Rpo11, a subunit of archaeal DNA-directed RNA polymerase, poses a problem of mixed chemistry. The site spans β-strands and a neighboring helix, where small nonpolar side chains and aromatic rings lie among charged groups. A binder must cover the former without leaving the latter deprived of both water and partners.

Target sequence: MELELVEKCGTAVRLKIRGEGHTFCNVLRKKLHEDDRVETAAYSIDHPLLEHPEMYIKVKKGKSPKRALIRAAKKLVEDYEEVQKKMEKALKDRK

Starting nanobody: QVQLQESGGGLVQPGGSLRLSCAASGTSVSNLFMGWYRQAPGKERELVASIDLFPKTYYAESVEGRFTISRDNVKNTLYLQMNSLKPEDTAMYYCRDYSYDSWGQGTQVTVSS

Co-folded model of the target and the binder:
């Protein structure tokens, strides 16, 4: 996975996401919308002008799109750690 | 969540005009990356026009110069002004939002003499 800042205007950024698809982009978009500092997040993959998936993030005035993205990523890590714990618990019952 | 409702379709003669509307609820259209798609029977759904968050517009080659996408922030509505309509423009037209992956239910446009 590679991320590239393509464009920044005011509190909005456009990021290219190489090597990912709907699975990653969709969960990241949803996690971003849980952040009260984020006005909107969107992504497009099959748009005729786009070579790679692109994500769009617009935050409230005075806030940082970069920090919102980092917070969303940290929350996703926490979510997957919880999945791991639940799987480990379920597998213990097989002894 | 965003809800989208299209209107403005109908039967029109070749060379005529229609303005499609997509009323949005749940957030401001100025915060949405939105587009218009169309699908004729037996064909794949295709992007006709879009407007992003910067804002930049895109038009498919087949409609450029004839169609105009715009937003009205007061009415919270996305528009597609369709001029010089051709029989090939006959399709179900859908409004889409890329922020919440919302689609309207569509409005039929029929261009026939």

All complexes described here are models, and all outcomes are predictions drawn from them rather than measurements. Numbering is sequential along each chain, following no antibody scheme. Each round makes substitutions in the parent, the best nanobody so far, within its binding loops CDR1, CDR2 and CDR3.

## Round 1: positions 58 and 99

I'd call Tyr58 to Gln with Ser99 to Ile a heavy loser for predicted binding. In the parent, Tyr58 rests against target His47, Pro48 and Leu49, while Ser99 hydrogen-bonds to target Arg29 and Thr40. The variant cannot be placed reliably; losing either the ring or the serine hydroxyl could be responsible. The parent stays.

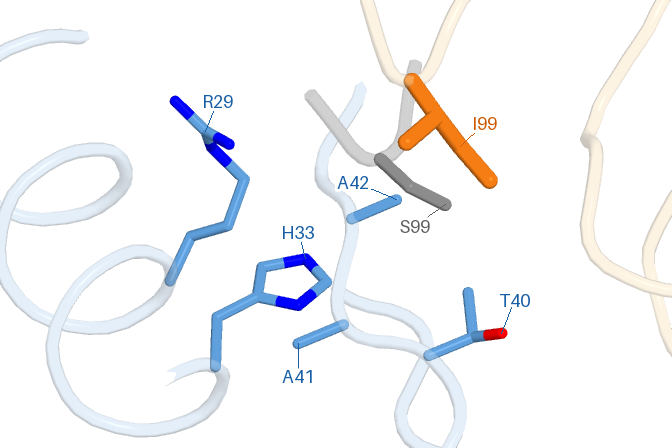
Ser99 to Ile near target Arg29 and Thr40, with the old side chain gray, the new one orange and target residues blue. Dashes in these pictures mark polar contacts in a single prediction; the text goes by what most predictions agree on, which may be fewer bonds.

## Round 2: positions 30 and 54

With Ser30 to Gly and Phe54 to His applied, predicted binding is reduced, and both are dropped. Ser30 only grazes target Lys58, but Phe54 covers a strand patch including target Cys9, Ala12, Val13 and Tyr56. No dependable pose emerges. A polar imidazole may suit that patch poorly, though glycine could also loosen CDR1.

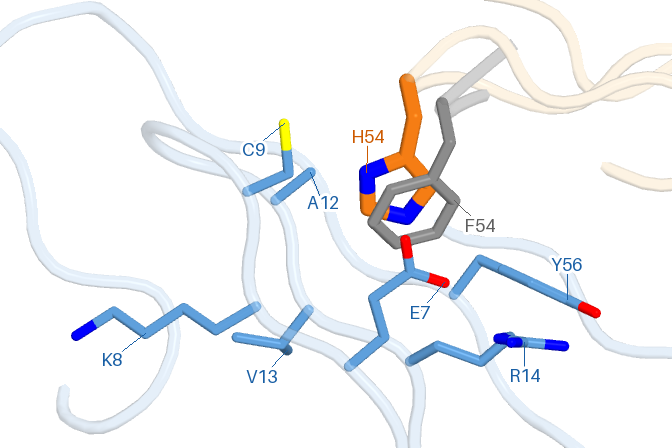
Phe54 to His beside target Cys9, Ala12 and Tyr56.

## Round 3: positions 32 and 33

Computationally, the binder carrying Leu32 to Met and Phe33 to Leu binds comparably to the parent, which is retained. Position 32 makes no lasting contact either way. Leu33 keeps target Ala42 and Tyr56 but misses Ser44, suggesting that a smaller hydrophobe can do most of the ring's work.

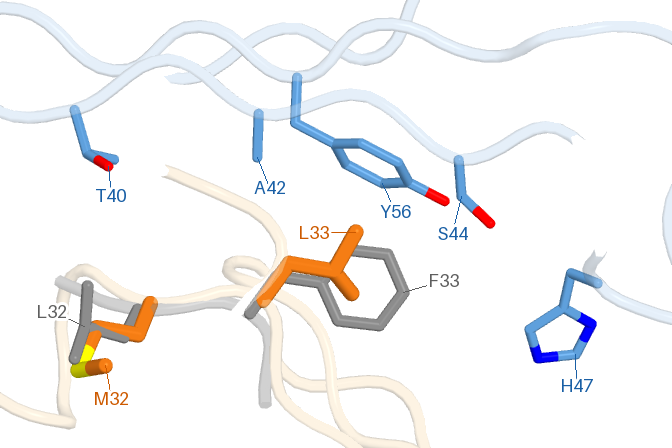
Phe33 to Leu and Leu32 to Met, with target Ala42, Ser44 and Tyr56.

## Round 4: positions 54 and 99

Phe54 to Leu with Ser99 to Gln is a predicted loser by a wide margin and is discarded. The pair alters both CDR2's cover of the strand patch and CDR3's link to target Thr40. Without a trustworthy pose, the loss cannot be assigned to either.

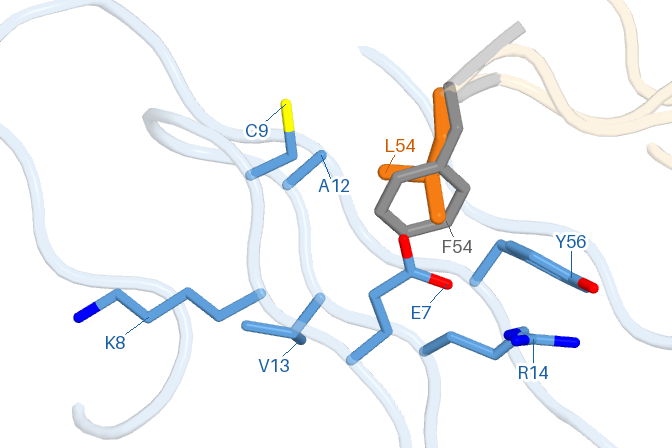
Phe54 to Leu near target Glu7, Cys9 and Tyr56.

## Round 5: positions 53 and 57

With Leu53 to Phe and Thr57 to Ile, binding is expected to be maintained. Leu53 touches target Thr40; the larger ring also reaches Ala12, Tyr56, Ile57 and Lys58 on the target. Binder position 57 remains without a steady partner. The wider contact brings no evident benefit, and the parent stands.

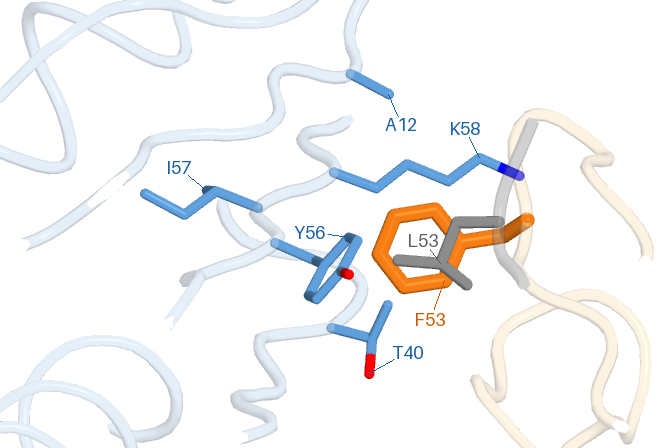
Leu53 to Phe among target Thr40, Tyr56 and Lys58.

## Round 6: position 100

In the model, the binder carrying Tyr100 to Arg binds less favorably than the parent and is set aside. Arginine still lies against target His33 and adds a hydrogen bond to it, but binder Asn31 loses its packing against target Thr40. An aromatic ring may partner the histidine better than a flexible cation does.

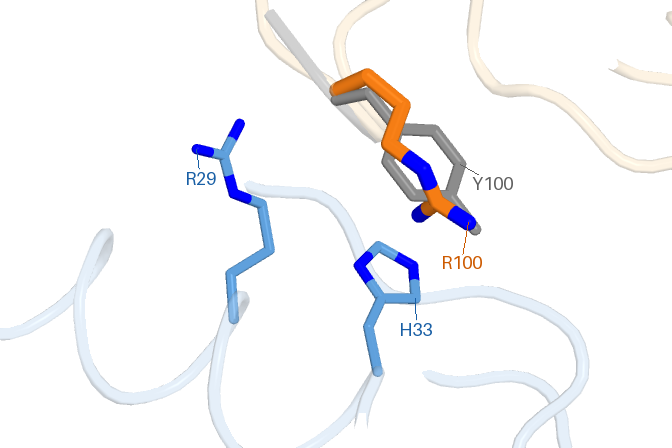
Tyr100 to Arg beside target Arg29 and His33.

## Round 7: positions 33 and 99

I'd call Phe33 to Tyr with Ser99 to Phe a severe loser for computed binding, so neither is kept. The variant finds no convincing pose. A phenyl ring may crowd the space serine occupies beside target Thr40, although this round cannot separate that from the hydroxyl added at 33.

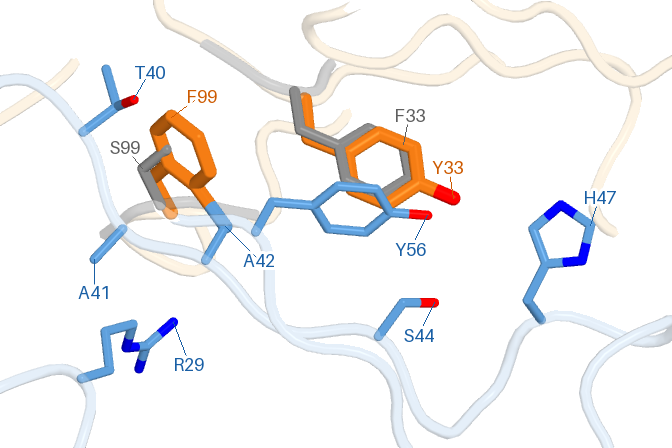
Ser99 to Phe and Phe33 to Tyr, with target Thr40, Ala42 and Tyr56.

## Round 8: position 54

With Phe54 to Tyr alone, predicted binding is reduced, and the parent remains. One added hydroxyl leaves the pose uncertain. Plausibly, the patch around target Cys9 and Ala12 lacks room for it or cannot repay the cost of stripping away its water.

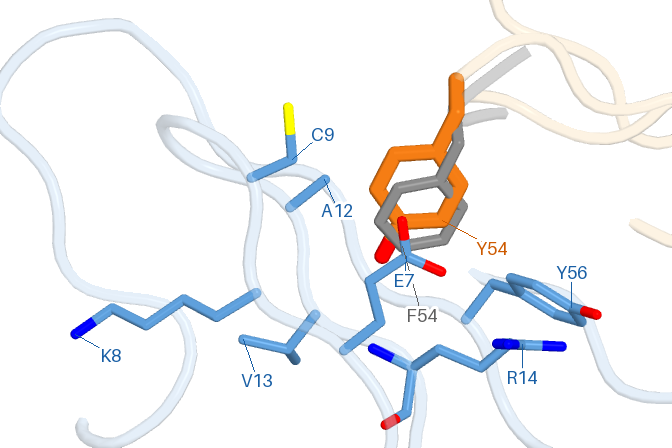
Phe54 to Tyr near target Cys9, Ala12 and Arg14.

## Round 9: positions 98 and 99

Computationally, the binder carrying Tyr98 to Ile and Ser99 to Asn binds far less favorably than the parent and goes no further. Both original residues make backbone hydrogen bonds to target Arg29, and Tyr98 leans on target Ser44. The new contacts are unresolved. A β-branched isoleucine might distort the loop, but its effect is not isolated.

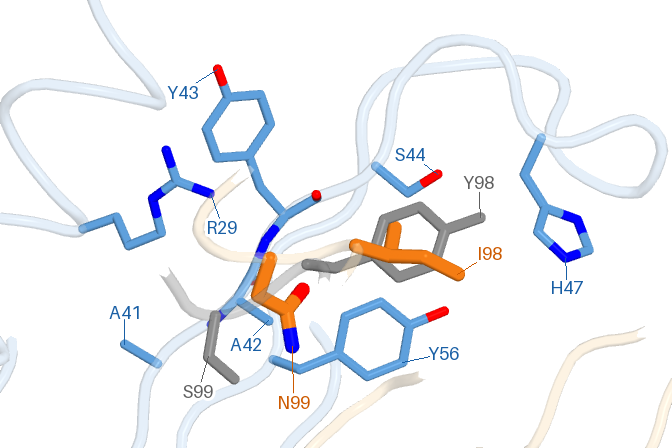
Ser99 to Asn and Tyr98 to Ile laid onto the parent's pose, near target Arg29, Tyr43 and Ser44.

## Round 10: positions 30 and 54

Ser30 to Asp with Phe54 to Leu is a predicted winner and becomes the parent. Asp30 makes a backbone hydrogen bond to target Lys58, whose positive charge may also favor a nearby carboxylate. Leu54 keeps a smaller footprint on target Glu7, Cys9 and Tyr56. Binder Leu53 gains target Tyr56, while binder Tyr58 exchanges contact with target Pro48 for a hydrogen bond to Arg14. Leu54 also appears in round 4, so its companion substitution evidently matters.

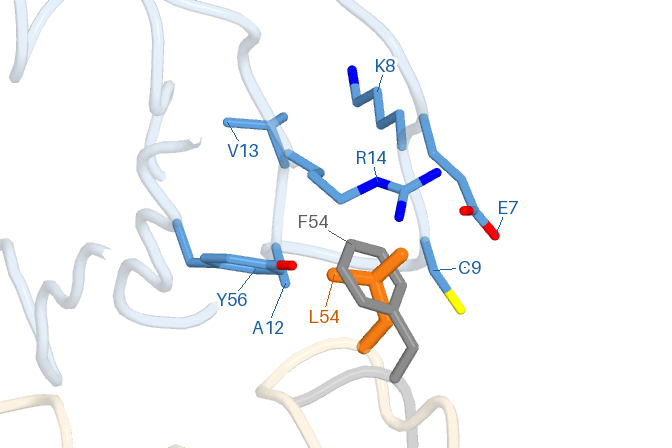
Phe54 to Leu against target Glu7, Cys9 and Tyr56.

## Round 11: position 99

With Ser99 to Asn applied, modeled binding is enhanced, and the substitution is carried forward. Asparagine preserves the hydrogen bond to target Thr40, restores a backbone bond to Arg29 that the parent lacks, and touches Ala42. Binder Tyr98 now pairs backbone to backbone with target Tyr43. The short amide seems to seat CDR3 against the strand, suggesting that round 9's loss reflects Ile98 or the earlier parent.

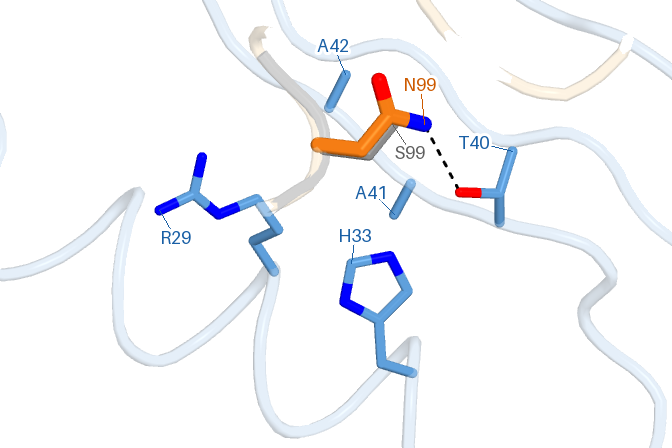
Ser99 to Asn beside target Arg29, Thr40 and Ala42.

## Round 12: positions 59 and 98

By computation, the binder carrying Tyr59 to Arg and Tyr98 to Asn binds more favorably than the parent and replaces it. Asn98 gives up the ring's packing against target Ser44 and His47, keeps both backbone bonds, and adds a hydrogen bond to the backbone of target Tyr43. Position 59 loses a faint contact with target Leu49. Among other shifts, binder Asn31 reaches target Glu39, Leu54 trades target Tyr56 for Ala12, and binder Ser50 releases target His47. The new bond is a plausible cause, though Arg59 may contribute.

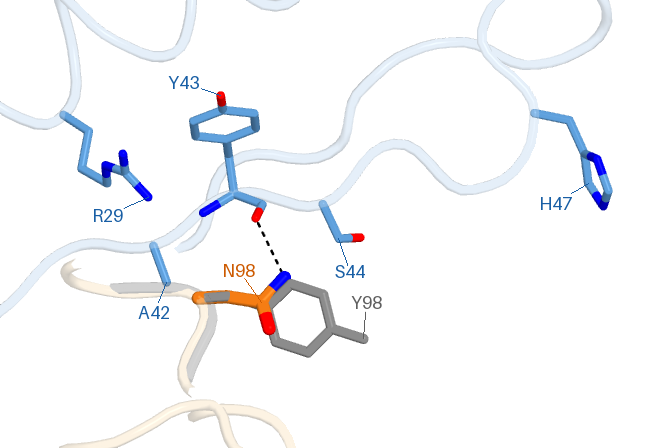
Tyr98 to Asn near target Arg29, Tyr43 and Ser44.

## Round 13: positions 33 and 98

I'd call Phe33 to Tyr with Asn98 to Lys neutral for predicted binding, leaving the parent in place. Tyr33 keeps phenylalanine's contacts. Lys98 loses the bonds to target Tyr43 but lies along Ser44 and hydrogen-bonds to it, while Leu54 regains target Tyr56. These exchanges may roughly cancel.

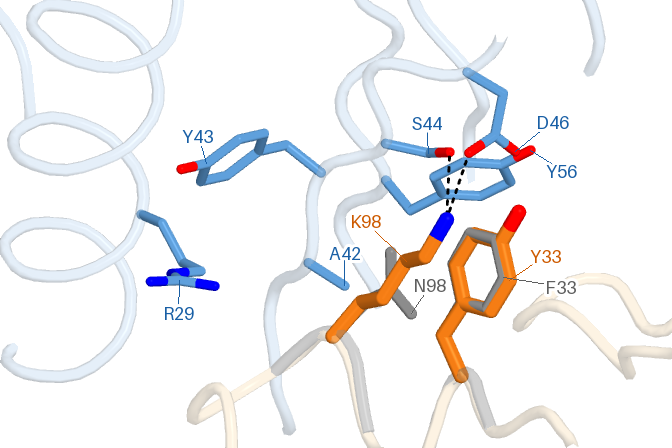
Asn98 to Lys and Phe33 to Tyr, with target Tyr43, Ser44 and Tyr56.

## Round 14: position 33

With Phe33 to Tyr alone, computed binding is maintained. The ring still covers target Ala42, Ser44 and Tyr56, and binder Asp52 gains a hydrogen bond to that tyrosine. The hydroxyl appears tolerated without reward, so Phe33 stays.

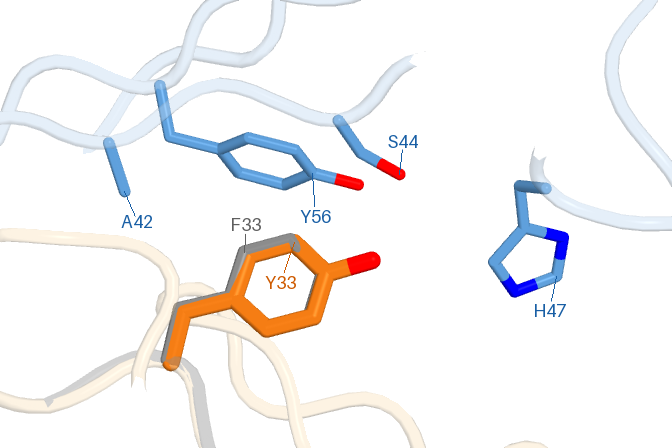
Phe33 to Tyr over target Ala42, Ser44 and Tyr56.

## Round 15: position 52

In the model, the binder carrying Asp52 to Gln binds much less favorably than the parent and is rejected. Asp52 sits against target Tyr56, and the variant has no reliable placement. That modest contact does not explain so large a loss; the short carboxylate may help shape CDR2.

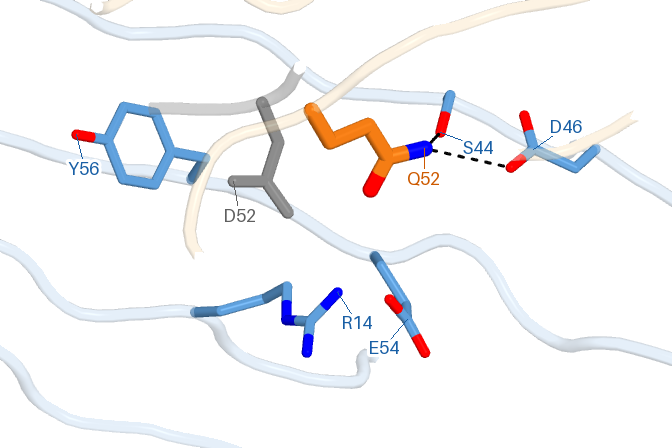
Asp52 to Gln near target Arg14 and Tyr56.

## Round 16: positions 33 and 101

Phe33 to Val with Asp101 to Tyr is a heavy loser in the prediction and is not adopted. Tyr101 engages target Tyr43 but forfeits aspartate's salt bridge to Arg29. Val33 loses target Ser44, and binder Asp30 loses its bond to target Lys58. Since Leu33 also misses Ser44 without evident cost, the salt bridge is the likelier cause, though valine may simply be too small.

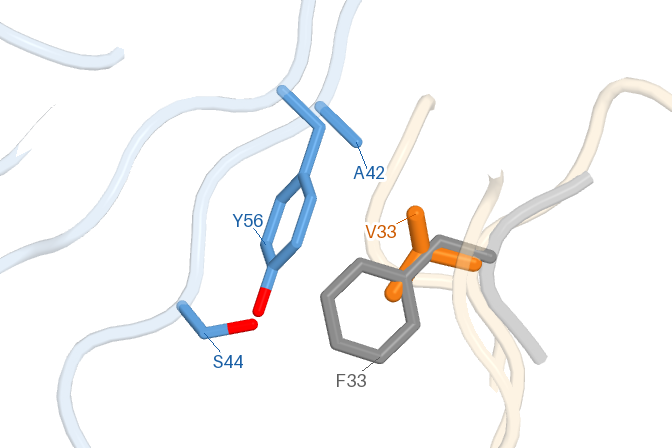
Phe33 to Val beside target Ala42, Ser44 and Tyr56.

## What the site favors

The best design carries Ser30 to Asp, Phe54 to Leu, Tyr59 to Arg, Tyr98 to Asn and Ser99 to Asn. It is predicted to bind far better than the starting nanobody, with a confidently modeled interface.

Final sequence: QVQLQESGGGLVQPGGSLRLSCAASGTSVDNLFMGWYRQAPGKERELVASIDLLPKTYRAESVEGRFTISRDNVKNTLYLQMNSLKPEDTAMYYCRDNNYDSWGQGTQVTVSS

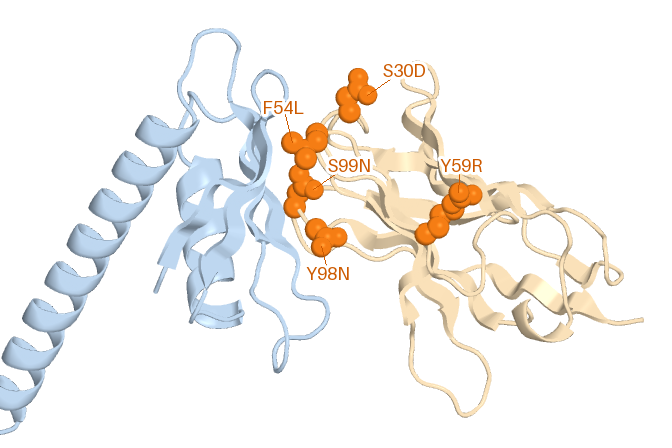
The whole final complex, with the target pale blue, the binder pale orange and side chains that differ from the start as orange spheres.

The predictions favor compact polar residues in CDR3: Asn98 bonding to the backbone of target Tyr43, Asn99 to target Thr40, and Asp101 pairing with target Arg29, alongside aromatic Tyr100 on target His33. They favor hydrophobic cover of the strands from binder positions 33, 53 and 54, with some latitude at 33 and 53, and a retained Asp52. Around this cover, binder Asp30 and Asn31 meet target Lys58, and binder Lys56 pairs with target Glu7.

They disfavor Tyr at binder position 54, Gln at 52 and Arg at 100. His at 54, Tyr at 101, and Ile, Gln or Phe at 99 are also suspect, though seen only in paired substitutions. Added contact alone does not reliably improve predicted binding here; well-placed hydrogen bonds beside closely fitted nonpolar groups appear to matter more.